Student: The binder covers a surface of loops and short helical stretches on a Pseudomonas methylated-DNA--[protein]-cysteine S-methyltransferase, a DNA repair protein.

The target sequence is: MSCVFKKMASPVGQLTLVARGAKLAAILWEHERQNRVRLGPLQEAAEHPLLLETERQLREYFAGTRERFELELDFVGTEFQRQVWQALLTIPFGETRSYSQIARQIGNPTAVRAVGAANGRNPISIVAPATG

The starting minibinder is: SPDEIVEELSEIRALKERKLRLARELVREAASGESSPSPATYRAILRVIRNALQVLANQEIDLTEALERAQ

Co-folded model of the target and the binder:
């Protein structure tokens, strides 16, 4: 299944929003580390309904009028990576969790450095909040 | 290899500097009282930047330790 993208301006720079099918696959920063997220070929689809909705929710978030995202996500990675990224989604707005707390939450309390590594490869920035 | 680790550290440090610059500009803008955006808007934006900086800082620590072991 191929990926499509749309770019949007934001207070944190230009973002690239990526969909796989009807689900959000990535939110990428304007300046990214090489090969941080693997997505395969991308084709621009600026009018894609999921990407338009993602853009709308992000604008509301940056305007301070939205605290929770309601978007369908498609996390692709190892089972461990997906466990970490799903745990990030459970962090309430305005709260943080340490990597140690996330490791305990997913049932692997000694895997703190591995949680950090997975967090660094989080493909859906902002929506799945990075924490430390 | 040590050379690859040094290159990755350089990339991370450049990314950190870009985000720190943006954060400093936003804090100064919010403090001036001349800005249109609400305090809640600035807090949301700065939270996003802070979280990204924390990820980069942790990666820098890990790579610095790896470089020490490789030398």
């Amino acid at each position: 299944m191929s990926c499509v993208f749309k770019k949007m301006a934001s207070p944190v720079g230009q973002l690239t929003l990526v969909a796989r099918g009807a689900k959000l696959a990535a939110i990428l920063w304007e300046h990214e580390r090489q090969n941080r997220v693997r997505l395969g070929p991308l084709q621009e689809a600026a009018e894609h309904p999921l990407l338009l909705e993602t853009e709308r929710q992000l604008r509301e978030y940056f305007a301070g009028t939205r605290e929770r995202f309601e978007l369908e996500l498609d996390f692709v990675g190892t089972e461990f990576q997906r466990q970490v990224w799903q745990a990030l989604l459970t962090i309430p707005f305005g709260e943080t969790r340490s990597y140690s707390q996330i490791a305990r939450q997913i049932g692997n309390p000694t895997a703190v450095r591995a949680v950090g590594a997975a967090n660094g490869r989080n493909p859906i920035s902002i929506v799945a909040p990075a924490t430390g | 290899s040590p050379d690859e680790i040094v290159e990755e550290l350089s990339e991370i440090r450049a990314l950190k500097e870009r985000k720190l610059r943006l954060a400093r500009e936003l804090v100064r803008e919010a403090a001036s009282g001349e800005s249109s955006p609400s305090p809640a808007t600035y807090r949301a934006i700065l939270r996003v930047i802070r979280n990204a900086l924390q990820v980069l800082a942790n990666q820098e620590i890990d790579l610095t330790e790896a470089l020490e072991r490789a030398q």

How does it sit there?

Tutor: Its first helix runs past target V12, H31 and R33, while its second reaches from target A63 across W29 and A130 to Y99 and R113. Every structure and every effect on binding here is computed by a prediction model, not measured. Each candidate changes the binder and is compared with the incumbent, the best design so far.

Student: Is V55Y predicted to strengthen or weaken binding?

Tutor: To weaken it greatly. In the second helix, V55 rests against target A130. Tyrosine keeps that contact and reaches N119 and N122, but binder D62 loses its salt bridge to target R113. The bulky ring may shift how the helix sits. The starting design remains the incumbent.

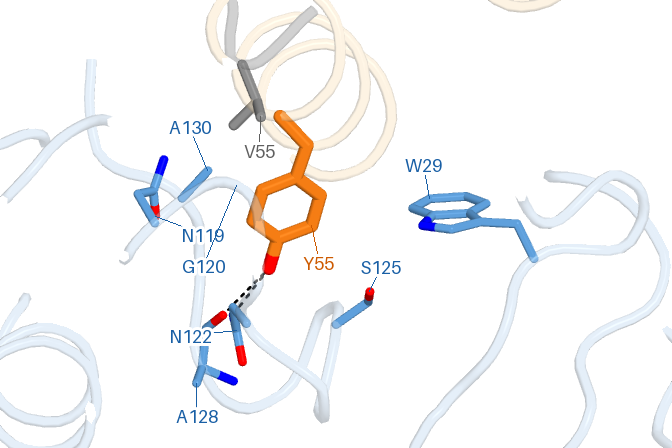
V55Y near target N119, N122 and A130, with the old side chain gray, the new one orange and target residues blue. These views use one predicted model apiece and draw its polar contacts as dashes; the text counts only contacts that most of the models share.

Student: Does E65Y improve recognition of the target?

Tutor: No, predicted recognition is about the same. Late in the second helix, E65 forms a salt bridge with target R113, whereas tyrosine finds no lasting partner. That charge pair seems dispensable, but the glutamate stays.

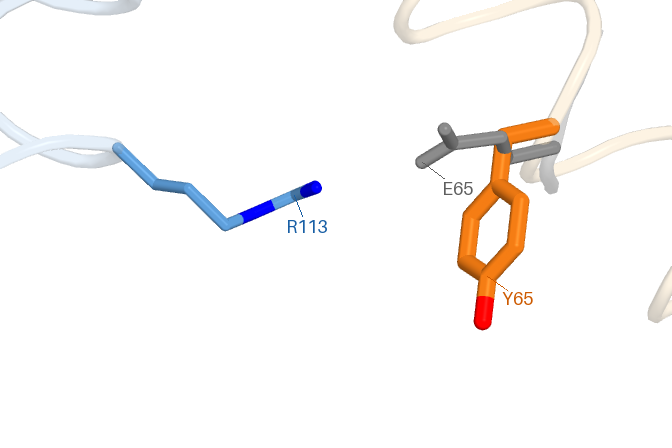
E65Y beside target R113.

Student: How does E8Q/R18W/Q59N/E65F affect the thermodynamic favourability of binding?

Tutor: It is predicted to go down. In the first helix, Q8 replaces a salt bridge to target R33 with a hydrogen bond, and W18 touches target H31 without arginine's hydrogen bond. In the second, N59 bonds to the target's G120 backbone instead of R33, and F65 lies against R113 with no charge to pair. Several polar links change together, so none can be blamed alone.

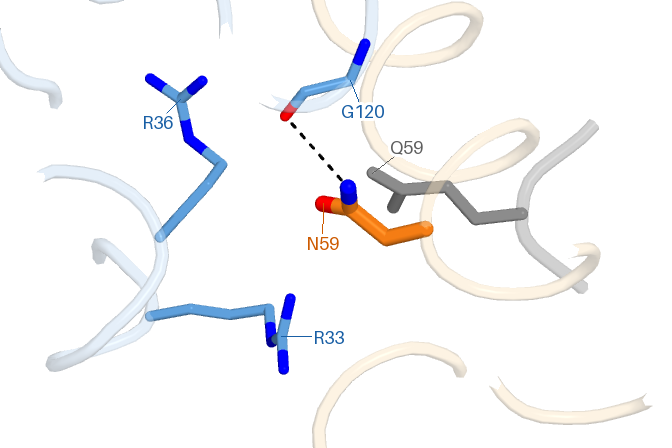
Q59N with target R33, R36 and G120.

Student: Does binding get worse or better with T41S?

Tutor: Better, the prediction says. Near the start of the second helix, threonine hydrogen-bonds to the backbone of target A63. Serine still touches A63 but bonds to the F62 backbone. Binder A44 and I45 gain contact with target Y61 and F62, and binder R47 bonds to the target's E95 backbone. Losing a methyl group may let the helix settle more snugly. This becomes the incumbent.

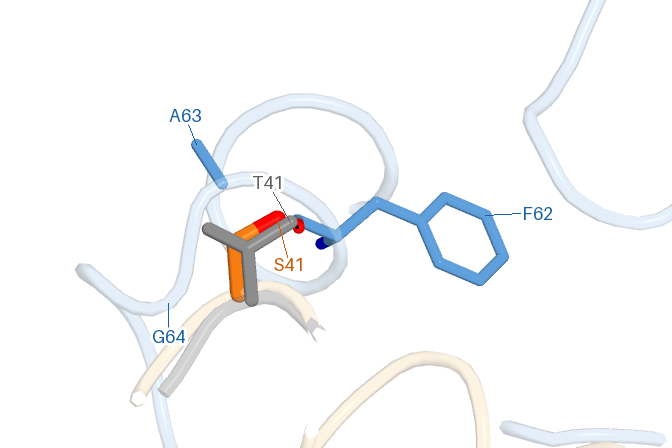
T41S with target F62, A63 and G64.

Student: Can K19Y/V48A/A52H/D62M out-bind the incumbent?

Tutor: Yes, it is predicted to. Y19 in the first helix and H52 in the second put rings against target W29, where lysine and alanine lay. A48 keeps target W29 and I126 but gives up valine's contacts with V12, Y61 and F62. M62 rests on target A117, whereas aspartate only grazed R113. Rings may suit the tryptophan's flat face, though the credit belongs to the group. All four changes carry forward in the new incumbent.

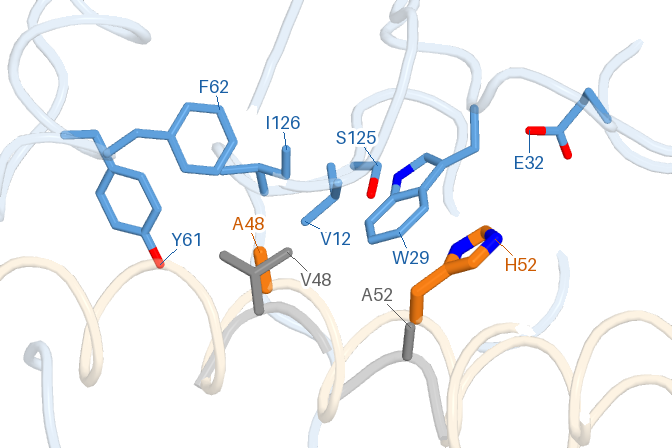
V48A and A52H near target V12, W29 and I126.

Student: Should A40S/I49W/H52V/N58Y strengthen or weaken binding?

Tutor: The model expects it to weaken. S40, W49 and V52 keep their predecessors' partners, target G64, V12 and W29. Y58 moves onto target A117 and G120, abandoning asparagine's hydrogen bond to Y99, and binder Y19 and A48 leave W29. Thinner cover of the tryptophan or the lost bond could be responsible.

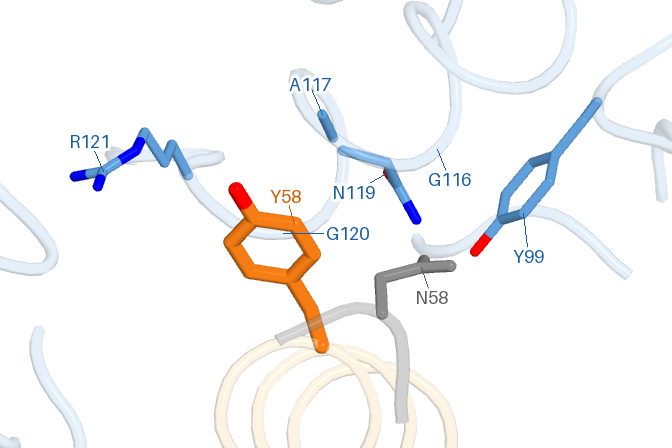
N58Y with target Y99, A117 and G120.

Student: Is recognition improved by N51S/H52S/N58D/Q59I?

Tutor: No, predicted recognition worsens. S51 keeps target P129, loses A130 and bonds to the S125 backbone. S52 hydrogen-bonds to target W29, D58 keeps the bond to Y99 and adds one to N119, and I59 lies on R36 and G120 as glutamine did. The new hydrogen bonds may not repay the loss of histidine's ring, or the cost of drawing polar groups out of water.

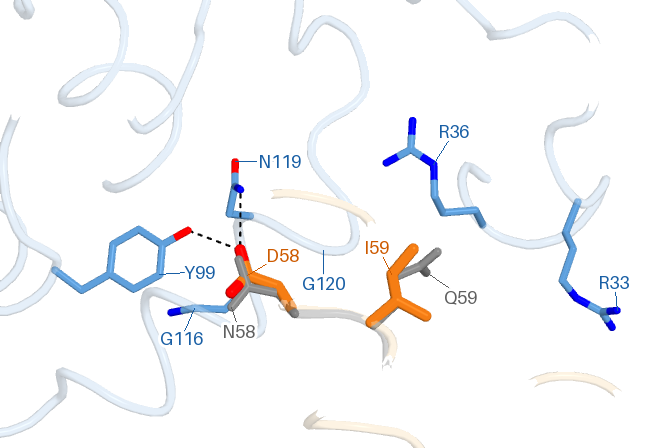
N58D and Q59I near target R36, Y99, N119 and G120.

Student: What does A40L do to the favourability of binding?

Tutor: As computed, very little. Both side chains touch target G64 at one end of the interface. Binder R43 gains contact with target F93, but leucine itself finds no further partner for its larger surface. Alanine stays.

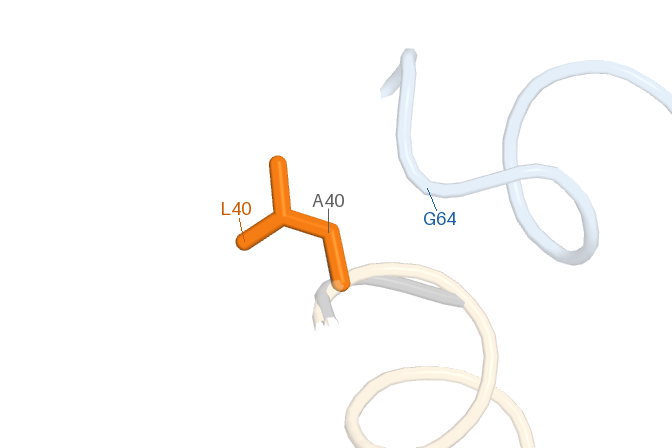
A40L beside target G64.

Student: Is binding better or worse with E8N?

Tutor: Most likely neither, by the prediction. Asparagine touches target R33 but cannot form glutamate's salt bridge. The pair may be worth little because water competes for both charges.

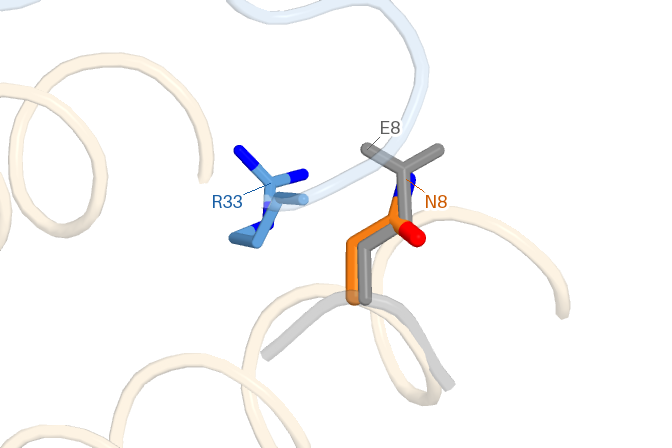
E8N beside target R33.

Student: Can E8M beat the incumbent?

Tutor: No, it is a predicted tie. Methionine replaces the same salt bridge with nonpolar contact on target R33. Binder R18 gains a salt bridge to target E30, while binder I12 and L15 lose their contacts with R33 and H31, with no net advantage.

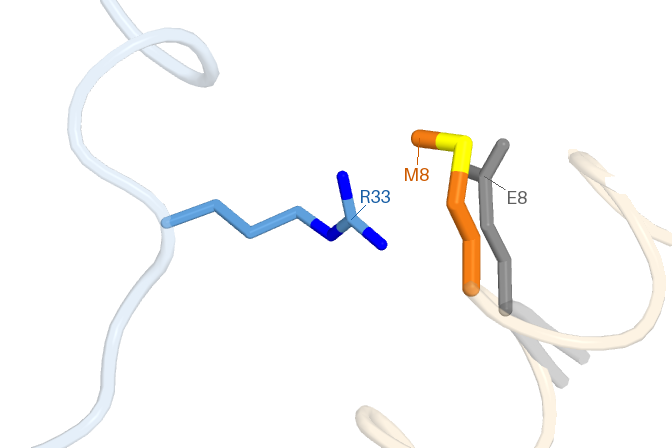
E8M beside target R33.

Student: Is H52W expected to strengthen or weaken binding?

Tutor: Neither; predicted binding holds about level. Tryptophan keeps histidine's contact with target W29 and extends to E32 and R36, while binder A48 leaves W29 and binder Q54 loses its bond to target Y99. There appears to be room for a larger ring but no reward, so histidine stays.

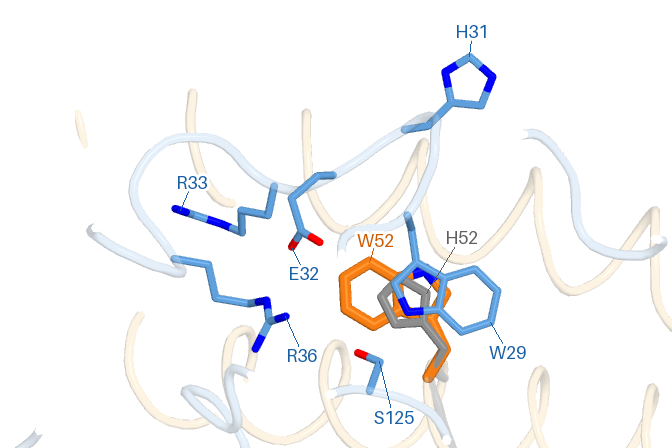
H52W with target W29, E32 and R36.

Student: Does E8A confer better recognition?

Tutor: No, modelled recognition is unaffected. Even alanine, which merely touches target R33, does as well as the salt-bridging glutamate. With the asparagine and methionine results, this suggests that the position needs neither charge nor length.

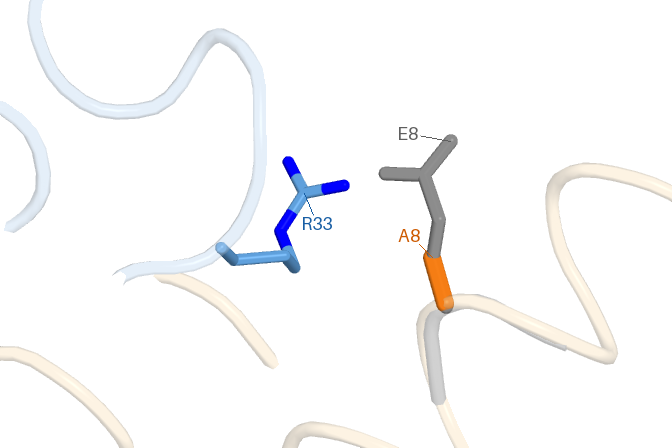
E8A beside target R33.

Student: How does favourability respond to E8H/A48G/N51Q/L63I?

Tutor: It falls sharply in the prediction, and the binder adopts a different pose. None of the new residues holds a stable contact. Previously, binder E8 paired with target R33, A48 lay on W29 and I126, N51 lay on P129 and A130, and L63 brushed R33. Glycine removes a central methyl group and tends to destabilize helices, making it a suspect, but it is not tested alone.

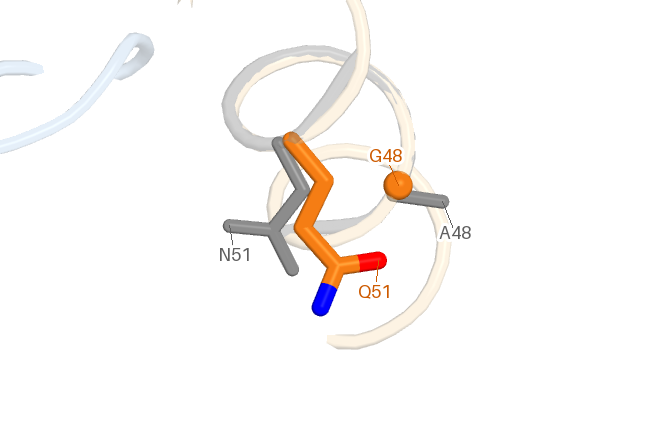
A48G and N51Q, with the old binder laid onto the new pose and no target residue near enough to draw.

Student: With I12D/N51L/H52M/V55D, does binding get worse or better?

Tutor: Worse, according to the model. D12 turns a packing contact with target R33 into a salt bridge. L51 keeps target P129 but loses A130, and M52 stays on W29. D55 bonds to target S125, giving up the contacts with R36 and G120 that valine makes in the incumbent. Binder Q54 also loses its bond to target Y99. Placing a charge in the middle of the interface may be costly, though the other changes could contribute.

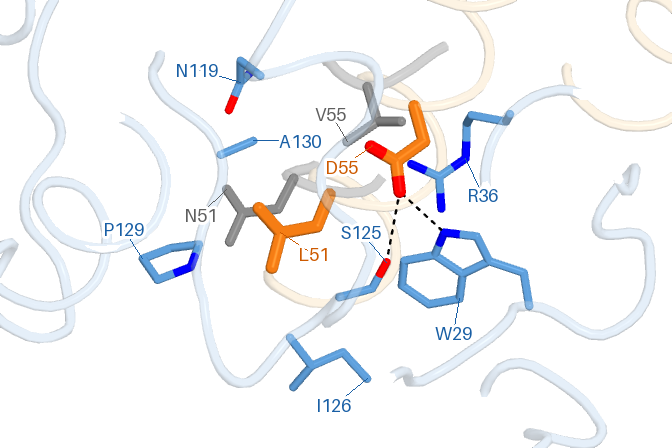
V55D and N51L near target R36, S125, P129 and A130.

Student: Can A40Q out-bind the incumbent?

Tutor: No, the two are predicted to tie. Glutamine touches target G64 as alanine does, and binder R43 again reaches target F93. Since leucine behaves similarly, this spot seems tolerant of both polar and nonpolar bulk.

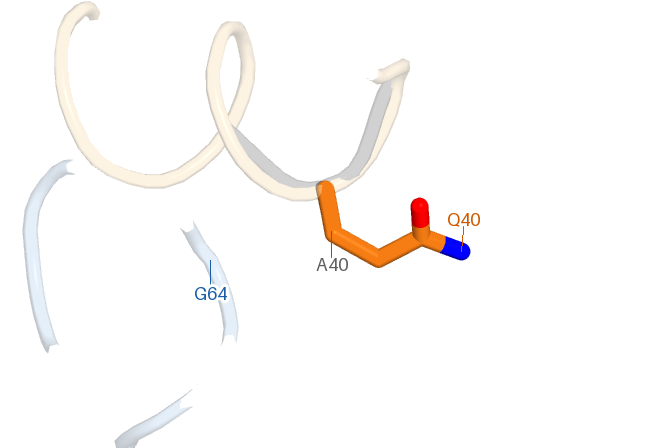
A40Q beside target G64.

Student: Would E11D/A44I/N58Q/E65L strengthen or weaken binding?

Tutor: Neither, as predicted. D11 forms a salt bridge with target R33, which glutamate hardly reached. I44 spreads over target Y61, F62 and F93 but loses alanine's backbone hydrogen bond to Y61. Q58 touches target Y99 without asparagine's hydrogen bond, and L65 gives up the salt bridge to R113. Gains and losses may cancel, or each may be small. The incumbent stands.

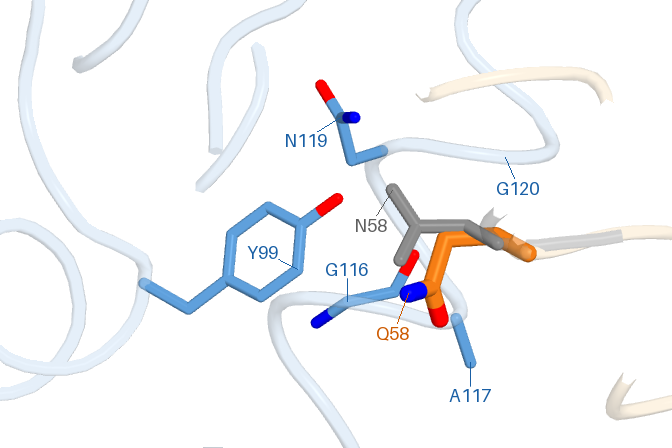
N58Q with target Y99, G116 and G120.

Student: Does H52S improve recognition?

Tutor: No, predicted recognition declines. Serine still touches target W29, while binder A48 leaves it and binder Q54 loses its bond to target Y99. Those same losses accompany H52W without harm, so the likelier cause is that serine covers much less of W29 than a ring does.

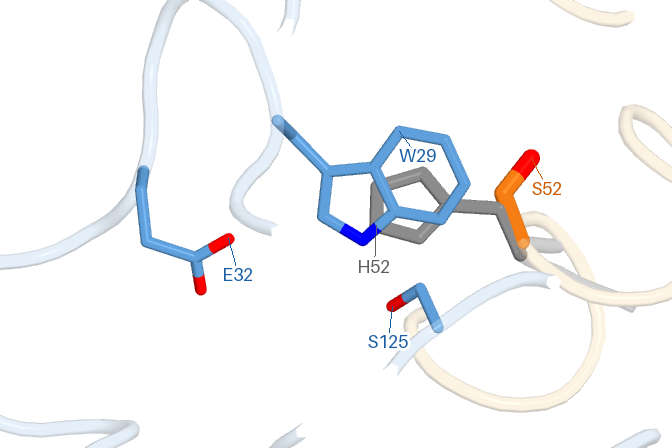
H52S with target W29, E32 and S125.

Student: How is the favourability of binding affected by L63R?

Tutor: It is predicted to stay about the same. Leucine, late in the second helix, only skims target R33. Arginine brings a like charge near it with no evident penalty, perhaps because both flexible side chains can remain in water. Leucine stays.

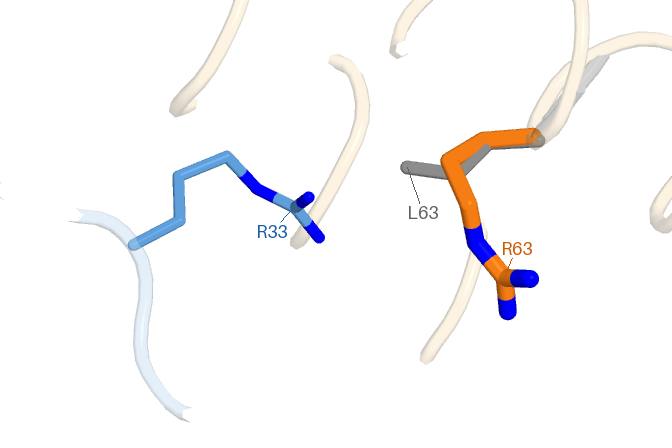
L63R beside target R33.

Student: Which design comes out best overall?

Tutor: The one carrying K19Y/T41S/V48A/A52H/D62M. Its predicted binding is far better than the starting design's, and the model is confident in its interface.

Its sequence is: SPDEIVEELSEIRALKERYLRLARELVREAASGESSPSPASYRAILRAIRNHLQVLANQEIMLTEALERAQ

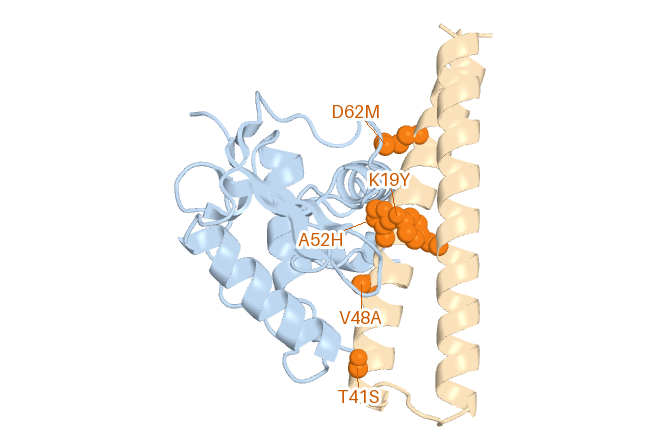
The final complex, with the target pale blue, the binder pale orange and side chains that differ from the start as orange spheres.

Student: What does this target want from a binder?

Tutor: The predictions favor good cover of target W29, supplied here by binder Y19, A48 and H52. Position 52 has the clearest evidence: histidine or tryptophan serves, and serine does less well. At binder 41 they favor serine over threonine, bonding to the target's F62 backbone, and at 55 the compact valine over tyrosine. The best design also sets M62 on target A117, N51 on P129 and A130, and Q54 and N58 in hydrogen bonds with Y99, though their separate worth is unknown.

Binder positions 8, 40, 63 and 65 tolerate the single changes tried, so the salt bridges to target R33 and R113 look optional. Avoid a bulky ring at 55 and serine at 52, and be wary of glycine at 48 and aspartate at 55, each seen only within a combination predicted to bind less well.